# Designing a minibinder for integration host factor subunit beta

The target is bacterial integration host factor subunit beta: MKNKSDLVDLVSRRIEFLKKEDIDKGISEILVYISSTLSKGKRVEIRGFGSLSLRPRSSRIGRNPKTGTSIVINKKYHPYFRASKSLKRKLNS

The starting binder, our first baseline, is: DEDEDDFLLALLARVGREYARENPRAGSRVARLAEGIASSRGGRRERERGFELAVERFKRLLEES

All structures and binding changes here are computed predictions, not laboratory observations.

## Helix 3 and the start of helix 2

Is a candidate with the replacements F51K and K59M a gain, a loss or neutral for binding?

Result: A predicted gain, and the new baseline. In helix 3, Lys51 keeps the phenylalanine's contact with target Leu91 but gives up Phe81 and Leu87. Met59 reaches target Leu52 and Tyr80 as well as Pro79. A nonpolar side chain plausibly suits that patch better than lysine, though neither replacement can be credited alone.

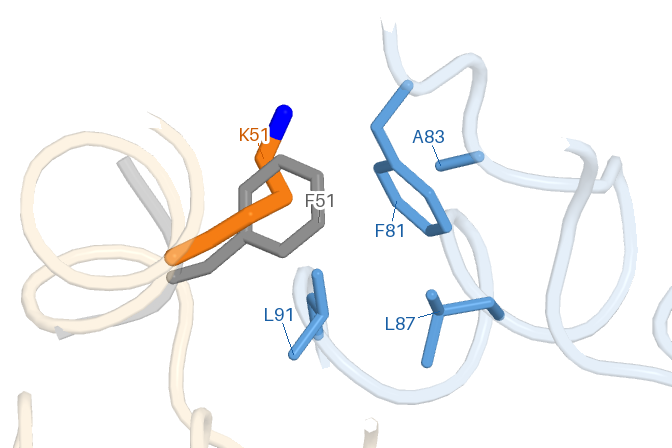
F51K, with the old side chain gray, the new one orange, and target Phe81, Leu87 and Leu91 blue. In every panel, a dashed line is a polar contact in that particular model; a bond that most other predictions lack is treated as absent in the text.

Should G27S and L62V go into the next round of design?

Result: Yes; they are predicted to boost binding, and both join the baseline. Ser27 in helix 2 hydrogen-bonds to target Glu29, where glycine had no lasting contact. The smaller Val62 stays against target Ile34 and trades Pro79 for Ser35. Either change could account for the benefit.

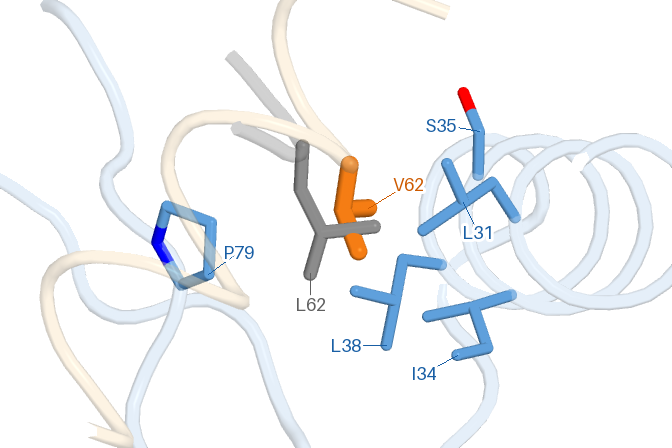
L62V beside target Ile34, Ser35 and Pro79.

## Around target Phe49, Phe81 and Leu31

Does a candidate with R14M and E48A retain less affinity than the baseline?

Result: Yes, it is predicted to retain less. Met14 in helix 1 lies against target Ile46 and Phe49, but its side chain cannot donate arginine's hydrogen bond to the backbone of target Arg47. Ala48 in helix 3 hardly reaches target Leu91, on which the glutamate rested. Both are dropped.

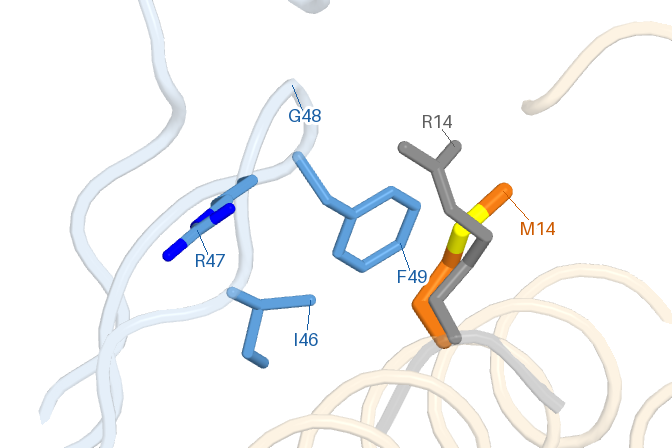
R14M beside target Ile46, Arg47 and Phe49.

How would you label V62Y with S65Y: gain, loss or neutral?

Result: A large predicted loss. Tyr62 adds target Leu38 and Pro79 to valine's contacts. At the binder's tip, Tyr65 keeps target Leu31, adds Val32 and hydrogen-bonds to Ser28. These extra contacts do not explain the loss, although two large rings may be hard to accommodate here.

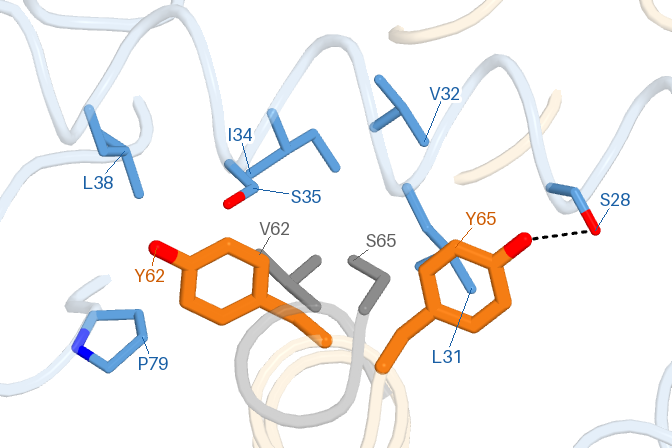
V62Y and S65Y with target Ser28, Leu31, Ile34 and Leu38.

Are G42N and K51I worth carrying forward?

Result: No; they are expected to undermine binding. Asn42, in the loop before helix 3, finds no stable partner. Ile51 restores packing against target Phe81 and Leu91, but binder Arg14 loses its hydrogen bond to target Arg47. The loop may need glycine's flexibility, and a hydrophobic residue at 51 is evidently no guarantee of improvement.

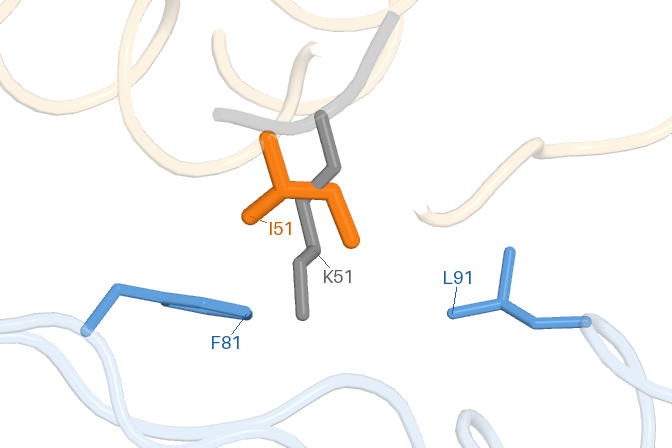
K51I beside target Phe81 and Leu91.

Do A10I and F58W leave the binder with less affinity than the baseline?

Result: Yes, far less in the prediction. Ile10 in helix 1 meets target Phe49, as alanine already did. Trp58 in helix 3 adds target Ile30 to Leu31 and Ile34, while binder Phe7 and Leu12 lose target Leu91 and Leu7, respectively. The added bulk may displace neighbouring side chains.

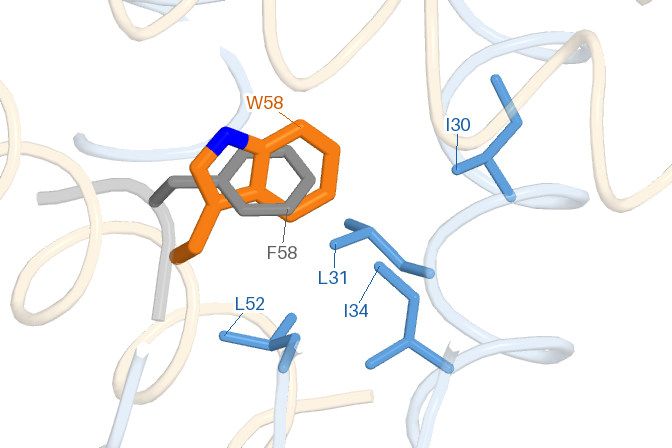
F58W among target Ile30, Leu31, Ile34 and Leu52.

Does pairing E46P with M59I give a gain, a loss or no change?

Result: A computed gain, so this candidate becomes the baseline. Pro46, like the glutamate before it, only brushes target Leu87 and Leu91. Ile59 sits on target Pro79 and Tyr80, whereas methionine in the preceding baseline touched Leu52 and Pro79. Proline may steady the loop, or isoleucine may fit better. The gain comes despite a lost salt bridge between binder Asp6 and target Arg14.

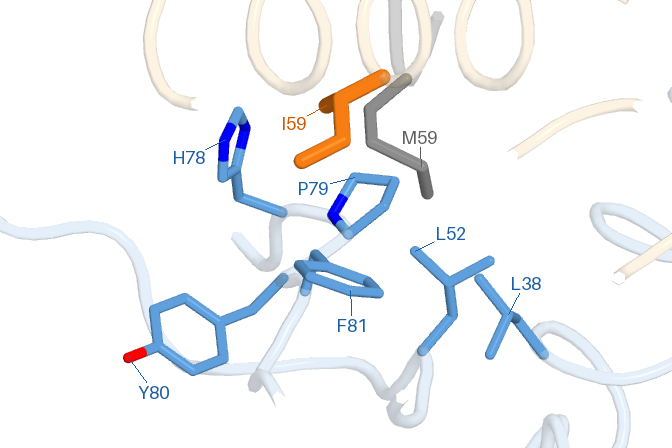
M59I beside target Leu52, Pro79 and Tyr80.

## Helix 1 and the surface around target Ile46

Should V15A and G36A advance to the next round?

Result: No; predicted binding falls sharply. Binder Val15 nestles among target Ile30, Ile34 and Ile46, which alanine scarcely reaches. Ala36 in helix 2 gains packing on target Ile15 and Phe17, but this probably cannot offset an underfilled hydrophobic patch.

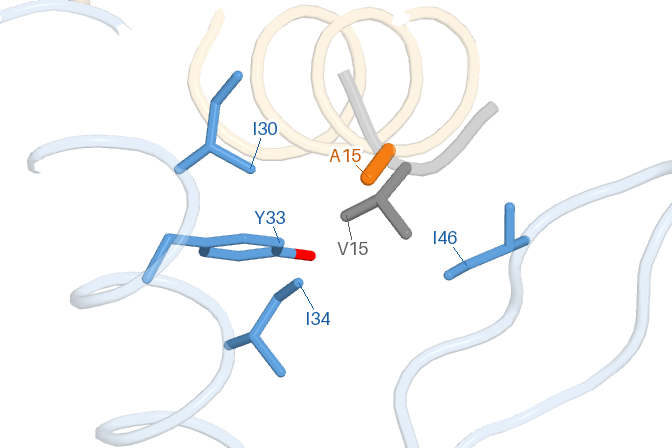
V15A among target Ile30, Ile34 and Ile46.

Does the candidate carrying F7A and E18Q hold less affinity than the baseline?

Result: Yes, much less, as modelled. Ala7 all but loses the contact that its aromatic predecessor made with target Phe49. Glu18 lay along target Glu45, Ile46 and Arg47 and hydrogen-bonded to the Arg47 backbone; Gln18 has only a bond to the Glu45 backbone. Losing either the ring or the charge could be costly.

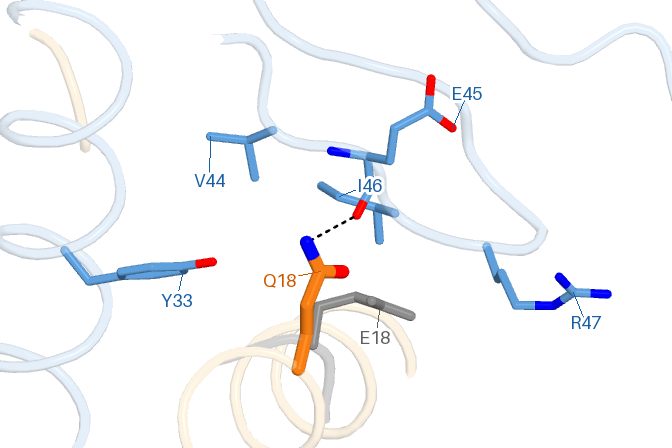
E18Q beside target Glu45, Ile46 and Arg47.

Is V15A combined with R17E a gain, a loss or neutral?

Result: A large computed loss. Ala15 keeps target Ile46 but loses Ile30 and Ile34, while binder position 17 makes no sustained contact with either charge. Two poor candidates now share V15A, which casts suspicion on the alanine without isolating it.

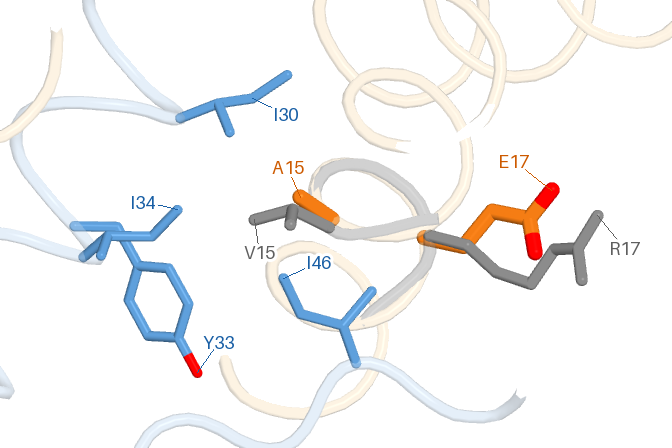
V15A and R17E with target Ile30, Ile34 and Ile46.

Do Y19V and S65Q belong in the next round?

Result: No; they are predicted to weaken binding greatly. Val19 still touches target Tyr33 and adds Ile30, but binder Val15 loses Ile30 and binder Glu22 loses its hydrogen bond to Tyr33. At the binder's tip, Gln65 keeps target Leu31 and adds Ser35. The tyrosine may help hold its helix 1 neighbours in place.

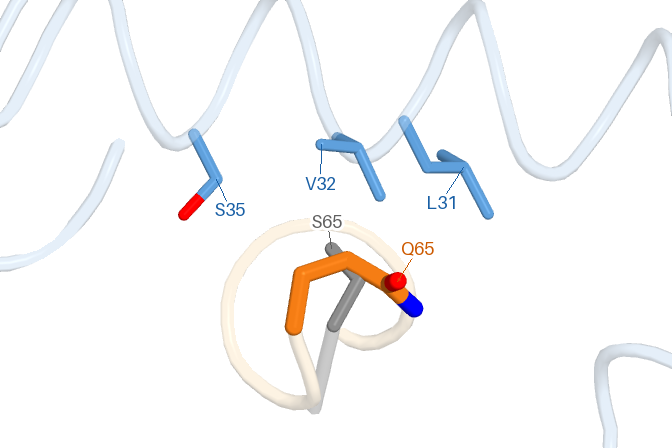
S65Q beside target Leu31, Val32 and Ser35.

With R14K and E22M, is affinity lower than the baseline's?

Result: Yes, predicted affinity is far lower. Lys14 preserves both the hydrogen bond to the target's Arg47 backbone and the contact with Phe49. Met22 merely grazes target Tyr33, to which glutamate hydrogen-bonded. That missing bond is a plausible cause, though lysine may also be an imperfect substitute.

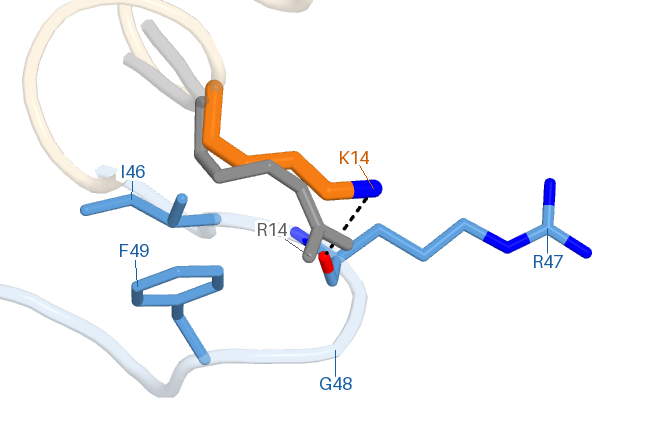
R14K beside target Ile46, Arg47 and Phe49.

Which label fits V15M with G16M: gain, loss or neutral?

Result: A large loss in modelled binding. Met16 reaches target Ile27 and Ile30, where glycine made almost no contact, but Met15 and binder Leu12 both lose Ile30. The salt bridge from binder Arg29 to target Glu29 also disappears. Two long side chains may crowd a closely fitted surface.

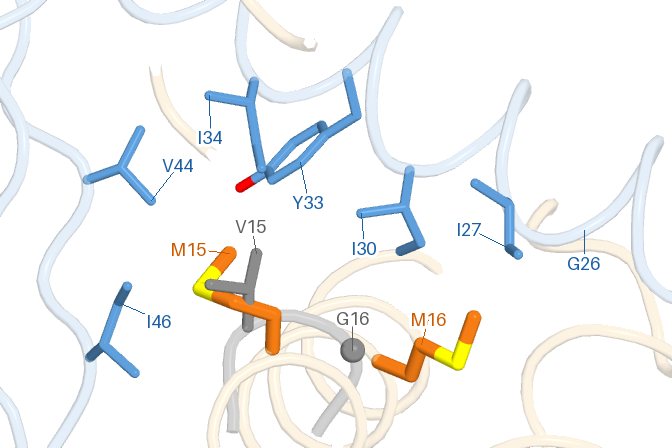
V15M and G16M among target Ile27, Ile30, Ile34 and Ile46.

## The edges of the interface and the binder's second loop

Should E4P and R32Y be taken forward?

Result: No; binding is expected to suffer badly. Binder position 4 has no regular target partner before or after, and Tyr32 in helix 2 settles on target Leu18, which arginine only skimmed. These contacts do not explain the outcome, though proline might disturb the start of helix 1.

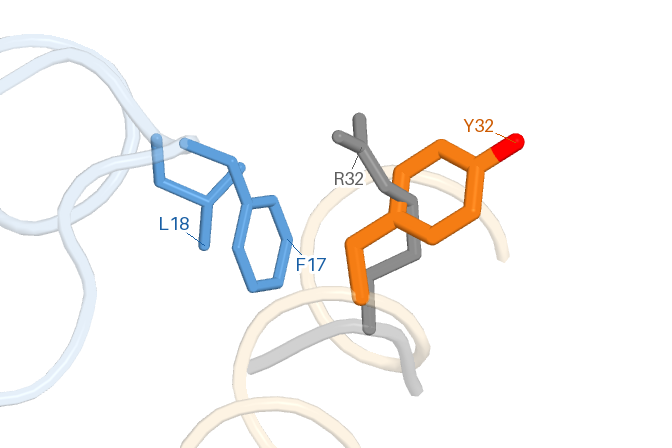
R32Y beside target Phe17 and Leu18.

Does a candidate with A10Q and R44E retain less affinity than the baseline?

Result: Yes, its computed affinity is lower. Gln10 keeps alanine's contact with target Phe49. Glu44 removes a positive charge near target Arg14 but forms no salt bridge with it, and binder Arg45 loses its hydrogen bond to target Ser93. Relieving an apparent repulsion is not enough in this pairing.

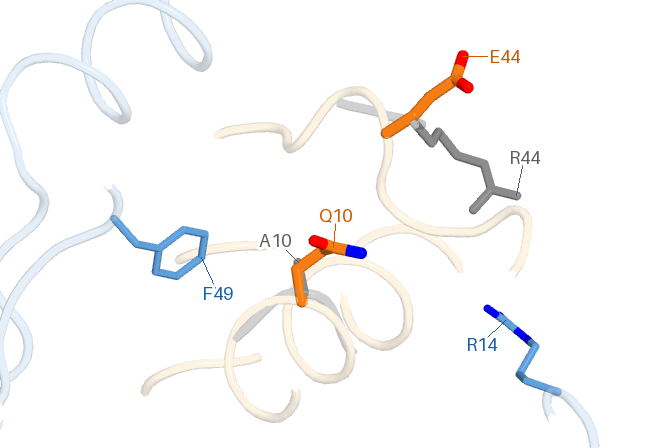
A10Q and R44E with target Arg14 and Phe49.

Would you call D5Y with R45G a gain, a loss or neutral?

Result: A large predicted loss, so the baseline stands. Tyr5 in helix 1 rests on target Leu10, just as aspartate did. Gly45 gives up arginine's hydrogen bond to target Ser93 and may loosen the loop, although the two replacements cannot be judged separately.

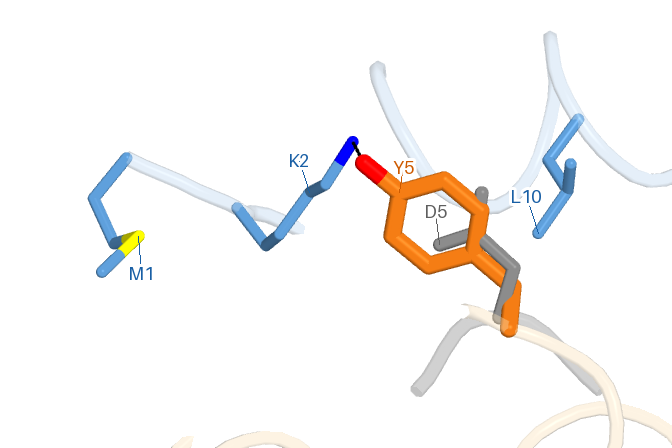
D5Y with target Met1, Lys2 and Leu10.

## The whole interface

The best design carries G27S, E46P, F51K, K59I (by way of methionine) and L62V, and is predicted to bind far better than the start: DEDEDDFLLALLARVGREYARENPRASSRVARLAEGIASSRGGRRPRERGKELAVERFIRLVEES

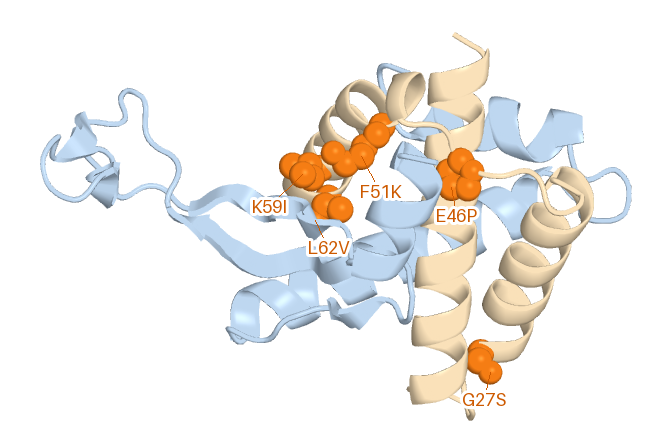
The final complex, with the target pale blue, the binder pale orange and side chains that differ from the start as orange spheres.

The predictions favor hydrophobic side chains sized to fit. On helix 1, that means Val15 against target Ile30, Ile34 and Ile46, aromatic Phe7 and small Ala10 on target Phe49, and Tyr19 on target Tyr33. On helix 3, it means Phe58 and compact Val62 against target Ile34, with nonpolar Ile59 on target Pro79 and Tyr80, while position 51 accepts lysine. Helix 2 adds packing through Val30, Leu33 and Ile37, which no candidate tests.

They also favor keeping the surrounding hydrogen bonds: binder Arg14 and Glu18 to the backbone of target Arg47, binder Glu22 to target Tyr33, and binder Arg45 to target Ser93. They disfavor shrinking Val15, stripping those polar groups, or adding bulk at binder positions 10, 15, 16, 58, 62 and 65, even when it brings new contacts. Because every candidate pairs two replacements, each preference at a single position remains an inference.